A nanobody against a LAGLIDADG homing endonuclease domain

The target is a LAGLIDADG homing endonuclease domain-containing protein from the OUU clade, possibly just one domain of it.

Target sequence: MIKNDKKLNLTEIEVAWLSGLFEGEGSFGIDNRSAKRYINSVAPAAPFIKIAMTDEDVIAKVAKLLNKSHLSPTRKTVTNKTVFICHIGDRQTLLYLLPRMLPYMGKRRQKQIQMSIFLLNKWKIWKNKRN

The site is mostly helical, running from target L95 to K124, with K7 and L8 on a loop nearby. It mixes nonpolar side chains with glutamines and many positive charges. The binder is a 125-residue nanobody, numbered sequentially rather than by an antibody scheme.

Starting binder: EVQLVESGGGLVQPGGSLRLSCAASGVTSRVYFMGWFRQAPGKGREFVATHVPGRDGGRTNYADSVKGRFTISRDNAGNSVYLQMNSLRAEDTAVYYCLFLIDSYDPSDPPYIYWGQGTQVTVSS

Co-folded model of the target and the binder:
């Protein structure tokens, strides 16, 4: 028996710290692999946050706060330093975290986050109709 | 139960103005953002304007296509949101939807976007 479905319960300070870190170092993306734009018969596109740094302790803290294992190193920099990666693609984690980050983000990141929240809510509706 | 009621749509000439209103009732949880999307025939809903509340007065965000022409605002209680639309163009013709992203009453549920029923804006000479 492996993983449990622990709910996140971040303090406001922890959310603010993550928000500042992701503002500067995060990649806010959309995964289109299984979705067709404007097609009702396919799942909506999947938002994600990715962060990659050579600072292992920072990535480990992100992973711990979000109940994720940080990824083992898979690549090196030009200077042969190890890169550590945390990829946050779980929809429940994103639905919890993204709205809570909004007050701490700049306008560019707020636009990205609002689009991601829109897609996640669309996914919730789509999933409920199939079940 | 949250309900959103839009008003203020109609037919207007190019270059004209309209003011949309959206009244929210039943809001008992934290509002993360509020605003307006629109949908032209045969297209998906597109972002128009949102406001993210905050202690410093919050932030507003606009689609590039409406910047300088549209202004989002809200009442002091935060249960109504408005969209002042100036210098209207034919391409602004759409059904306009207000929305609120509101935290769930049950802390185990994620926040949900509540949508109004929509109000038609038609810009035509």
């Amino acid at each position: 028996m492996i993983k449990n479905d622990k709910k996140l319960n971040l303090t406001e300070i922890e959310v603010a710290w993550l928000s500042g870190l992701f503002e500067g170092e995060g990649s806010f993306g959309i995964d289109n692999r299984s979705a067709k734009r404007y097609i009702n018969s396919v799942a909506p596109a999947a938002p994600f946050i990715k962060i990659a740094m050579t600072d292992e302790d920072v990535i480990a803290k992100v992973a711990k706060l979000l109940n994720k294992s940080h990824l083992s190193p898979t690549r090196k920099t030009v200077t042969n330093k190890t890169v550590f990666i945390c990829h946050i693609g779980d929809r429940q984690t994103l639905l919890y975290l993204l709205p809570r980050m909004l007050p701490y983000m700049g306008k560019r990141r707020q636009k990205q986050i609002q689009m991601s929240i829109f897609l996640l809510n669309k996914w919730k509706i789509w999933k409920n109709k199939r079940n | 139960e949250v309900q959103l009621v839009e008003s203020g749509g109609g037919l207007v000439q190019p270059g004209g103005s309209l003011r949309l209103s959206c009244a929210a009732s039943g809001v008992t949880s934290r509002v993360y953002f509020m605003g307006w999307f629109r949908q032209a025939p045969g297209k998906g809903r597109e972002f128009v304007a949102t406001h993210v509340p905050g202690r410093d007065g919050g932030r507003t965000n606009y689609a590039d296509s409406v910047k300088g022409r549209f202004t989002i605002s809200r009442d002091n209680a935060g249960n109504s949101v408005y969209l002042q639309m100036n210098s209207l163009r034919a391409e602004d013709t759409a059904v306009y939807y207000c929305l609120f992203l509101i935290d769930s009453y049950d802390p185990s549920d994620p926040p949900y976007i509540y949508w109004g029923q929509g109000t038609q804006v038609t810009v035509s000479s």

Every structure and effect here is computed; no binding was measured. Each edit is to the binder, and each mutant is compared with the parent, the best design so far.

Mutant 1. R30F/Y32F/L101F is predicted to destabilize the complex greatly. In the parent, CDR1's R30 only grazes the target, Y32 lies against target P99 and R100 and hydrogen-bonds to the latter, and CDR3's L101 contacts target P99 and I117. The mutant cannot be placed reliably, and blame cannot be assigned to one edit.

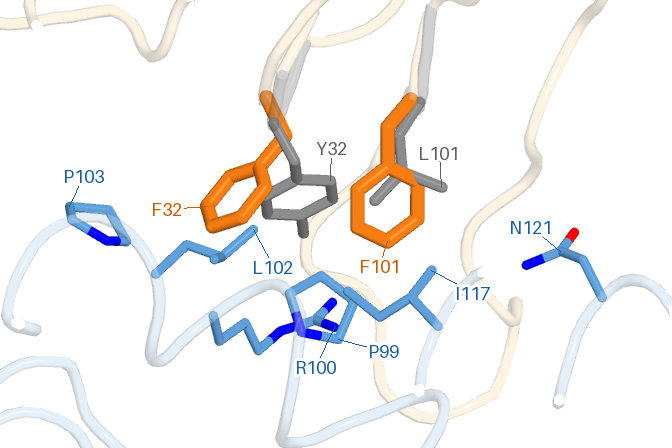
Y32F and L101F on the parent's pose near target P99, R100 and I117, with old side chains gray, new ones orange and target residues blue. Throughout, dashed lines are the polar contacts of just the one model drawn; the discussion ignores those that don't recur across predictions.

Mutant 2. For Y32G/L101F/D103G, the prediction is a large destabilization. The glycines remove the ring beside target P99 and the CDR3 salt bridge to target R100, while position 101 grows bulkier. Any of these could explain why no dependable pose emerges.

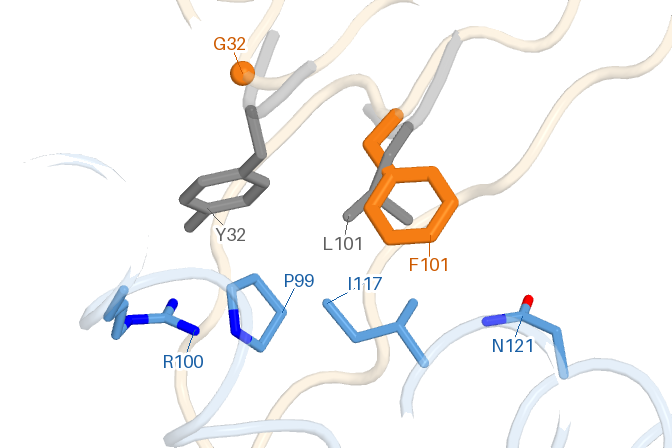
L101F and Y32G on the parent's pose, with target P99, R100 and I117.

Mutant 3. D103E/S108T/I113L, all in CDR3, is predicted to stabilize the complex and becomes the parent. The longer E103 keeps the salt bridge to target R100. T108 rests against target K7 and hydrogen-bonds to it, where serine scarcely reached. L113 still contacts target N121 but loses the backbone hydrogen bond. Elsewhere, binder F47 meets target K111, and target R100 trades its hydrogen bond with Y32 for one with the P107 backbone. The gain belongs to the three edits jointly.

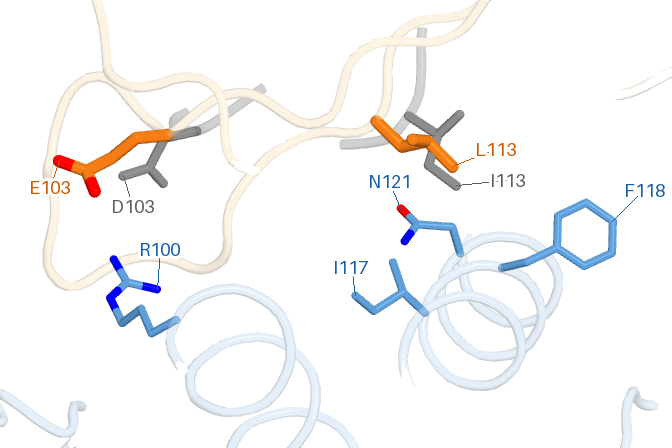
I113L and D103E with target R100, F118 and N121.

Mutant 4. T108V leaves predicted stability about the same, so the parent stays. Valine has threonine's shape without its hydroxyl, and it still contacts target K7, now hydrogen-bonding through its backbone. Binder P107 loses its bond to target R100. The hydroxyl appears dispensable.

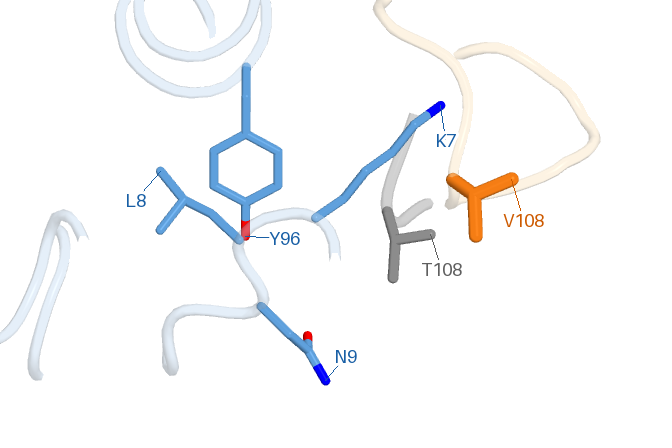
T108V with target K7, L8 and Y96.

Mutant 5. Y32L is predicted to destabilize the complex and is dropped. Leucine keeps the contact with target P99 but loses R100. A flat ring probably covers both the proline and the long arginine side chain better than a shorter, branched group can.

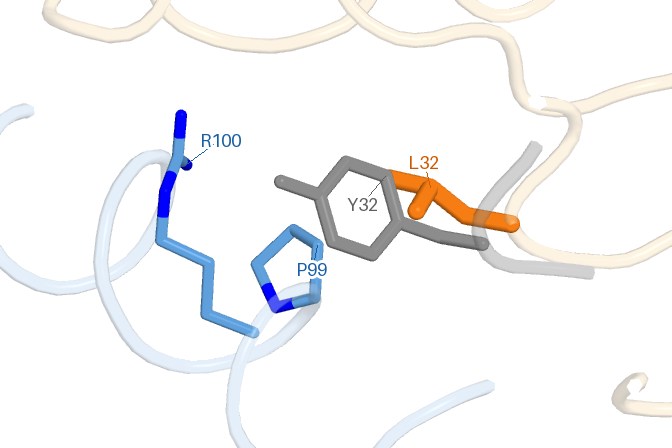
Y32L with target P99 and R100.

Mutant 6. P107L, in CDR3, makes little difference to predicted stability and is not kept. The backbone hydrogen bond to target R100 disappears, and leucine finds no lasting contact. As in mutant 4, that bond seems to contribute little.

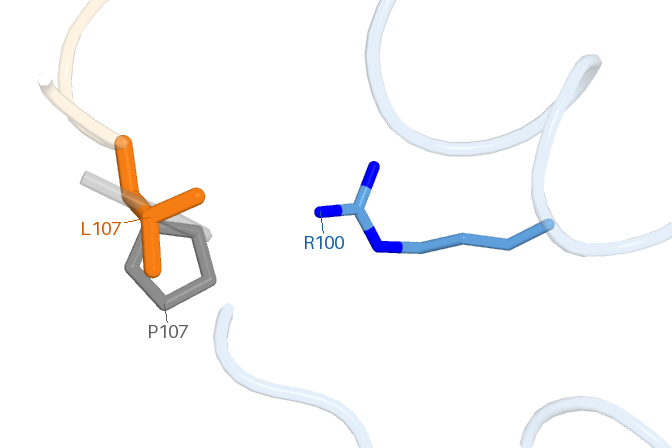
P107L with target R100.

Mutant 7. With L101W, the complex is predicted to be much less stable. Leucine fits against the nonpolar target residues P99 and I117, whereas the tryptophan mutant has no trustworthy pose. The indole is probably too large for this space, so being hydrophobic is not enough.

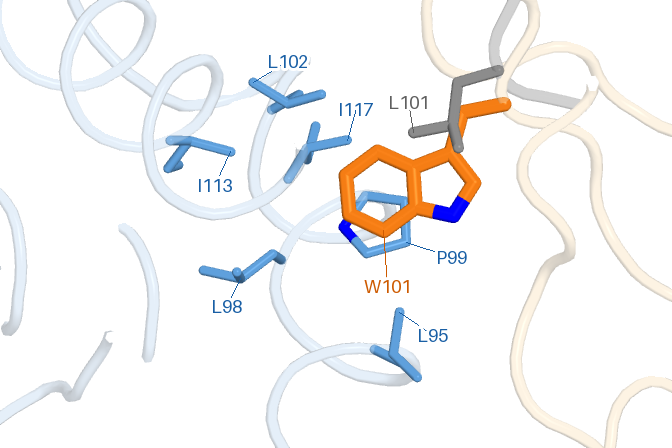
L101W among target L95, P99, L102 and I117.

Mutant 8. Y32F/T50V/V52A is predicted to destabilize the complex severely. In the parent's CDR2, T50 hydrogen-bonds to target Q114 and V52 sits against target L102 and Q110. Valine at 50 cannot make that side-chain bond, alanine at 52 fills less space, and position 32 loses its hydroxyl. Without a reliable pose, their shares remain unknown.

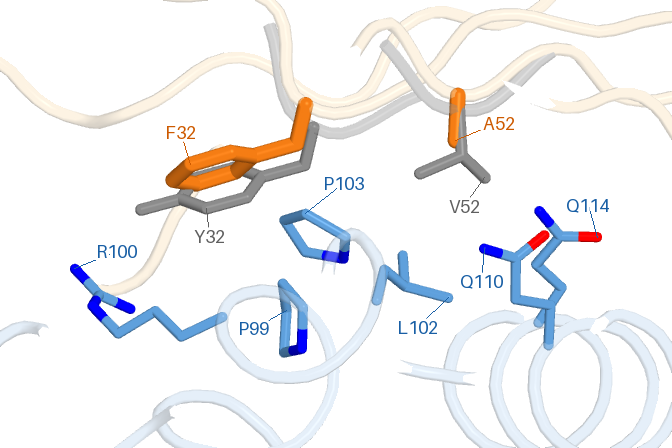
Y32F and V52A on the parent's pose, with target P99, R100, L102 and Q110.

Mutant 9. L101K/D106E/D109N, all in CDR3, brings a large predicted destabilization. D106 has no stable contact to lose, but lysine puts a charge against target P99 and I117, and asparagine removes the charge that pairs D109 with target K7. Either could be costly, though the mutant's placement is too uncertain to tell.

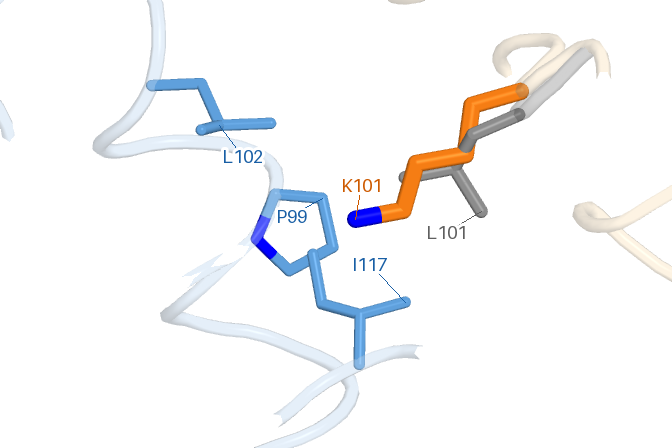
L101K on the parent's pose, with target P99, L102 and I117.

Mutant 10. V52D is predicted to destabilize the complex sharply. Valine's contacts with target L102 and Q110 give way to no credible pose. Burying a carboxylate against leucine likely costs water interactions that nothing replaces, even on a positively charged site.

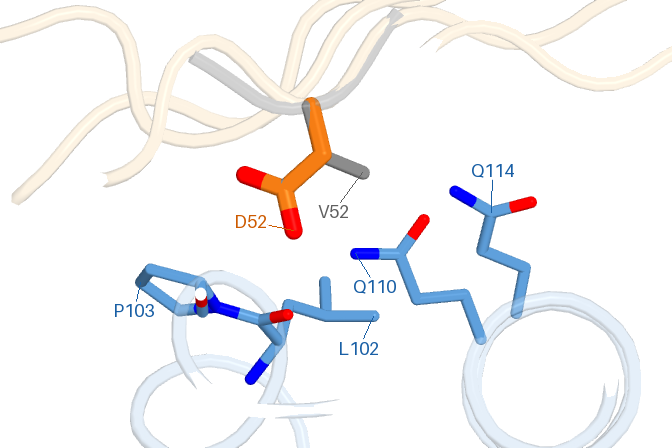
V52D on the parent's pose, with target L102, Q110 and Q114.

Mutant 11. E103Y/P107W/T108D is predicted to leave the complex far less stable. Y103 touches target R100 but cannot form a salt bridge. W107 gives up the backbone bond to R100 and spreads over target K7, L8, Q92 and Y96, while D108 only brushes K7 and Q92. The added aromatic contact apparently fails to repay the losses, which cannot be separated here.

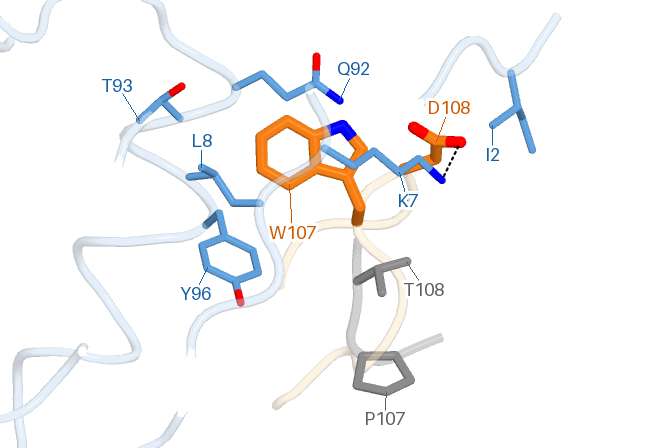
P107W and T108D with target K7, L8, Q92 and Y96, the parent overlaid on the mutant's pose.

Mutant 12. For V52L/E103V/P111R, predicted stability falls steeply. The edits enlarge the residue against target L102, remove the acid paired with target R100, and replace a CDR3 proline touching target P99 with a flexible, positive side chain. No clear pose remains to distinguish these effects.

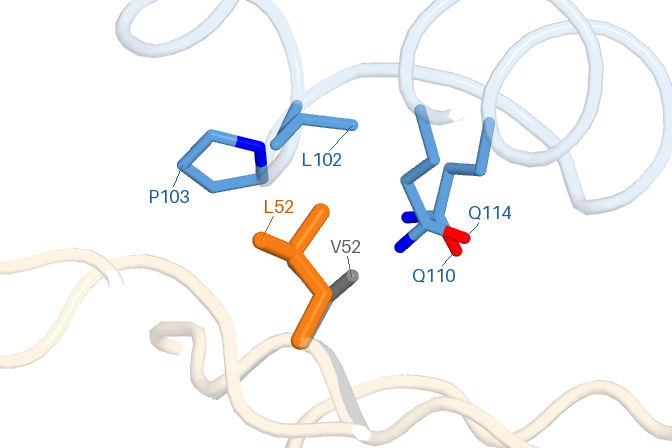
V52L on the parent's pose, with target L102, Q110 and Q114.

Mutant 13. E103K is predicted to destabilize the complex greatly. Reversing the charge turns the salt-bridge partner of target R100 into a likely source of repulsion, and the binder is no longer placed with confidence. Together with mutants 2, 11 and 12, this suggests that position 103 needs an acid.

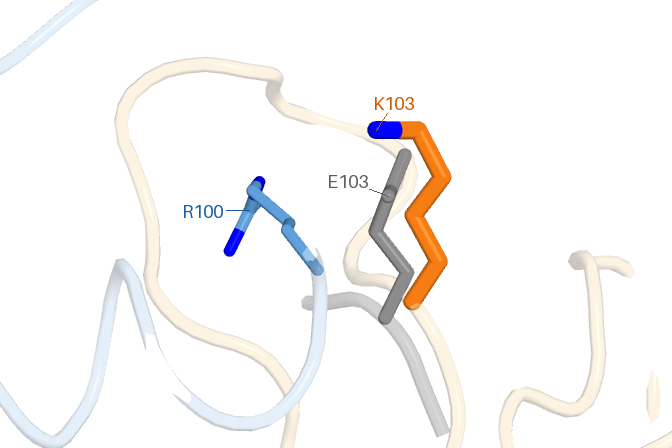
E103K on the parent's pose, with target R100.

Mutant 14. A large destabilization is predicted for Y32L/F33Y/V52D. The parent's F33, in CDR1, lies against target L102 and Q114, but the mutant yields no usable pose. Y32L and V52D are each unfavorable alone, so this says little about the hydroxyl added at 33.

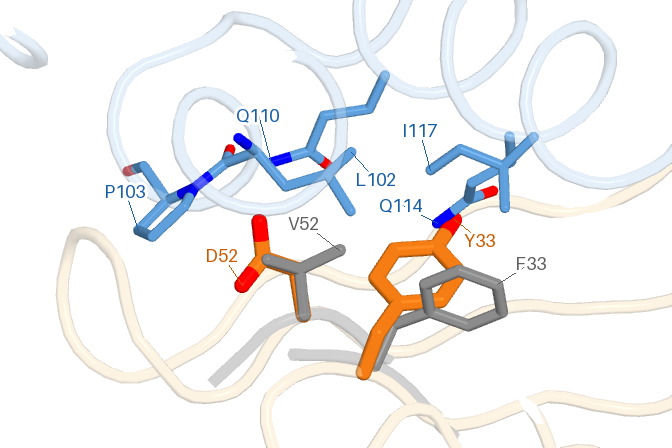
F33Y and V52D on the parent's pose, with target L102, Q110, Q114 and I117.

Mutant 15. Y32F is predicted to stabilize the complex and is kept. The ring still covers target P99 and R100, while binder P111 shifts from target P99 to L95. The hydroxyl has had no hydrogen bond to R100 since mutant 3, so removing it may spare an unpaired polar group; the contacts alone do not settle this. The losses in mutants 1 and 8 probably arise from their other edits.

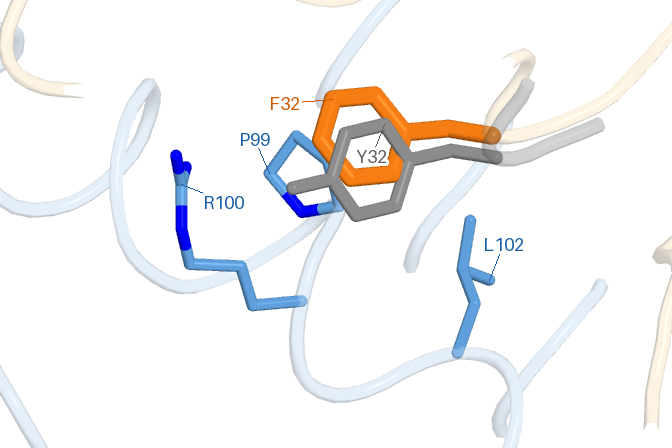
Y32F with target P99, R100 and L102.

The best design overall is mutant 15, carrying Y32F/D103E/S108T/I113L. Its complex is predicted to be far more stable than the starting one, with moderate confidence in the interface.

Final binder: EVQLVESGGGLVQPGGSLRLSCAASGVTSRVFFMGWFRQAPGKGREFVATHVPGRDGGRTNYADSVKGRFTISRDNAGNSVYLQMNSLRAEDTAVYYCLFLIESYDPTDPPYLYWGQGTQVTVSS

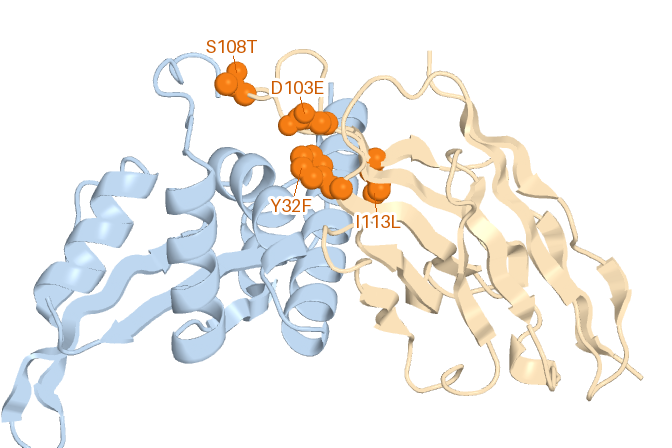
The final complex, with the target pale blue, the binder pale orange and the changed side chains as orange spheres.

The predictions favor an aromatic ring at binder position 32, preferably phenylalanine, over target P99 and R100, and an acid at 103 to pair with R100. They favor leucine at 101 against target P99 and I117, and valine at 52 against target L102 and Q110. Binder positions 107 and 108 tolerate the modest single edits tried.

Other modelled contacts are never tested singly. Binder F33 covers target L102, Q114 and I117; T50 and N61 hydrogen-bond to target Q114 and Q110; D109 pairs with target K7; L113 meets target N121; and framework F37 and W115 contact target F118. The clearest things to avoid, by these predictions, are tryptophan's bulk at 101, an acid at 52, a positive charge at 103 and loss of the ring at 32.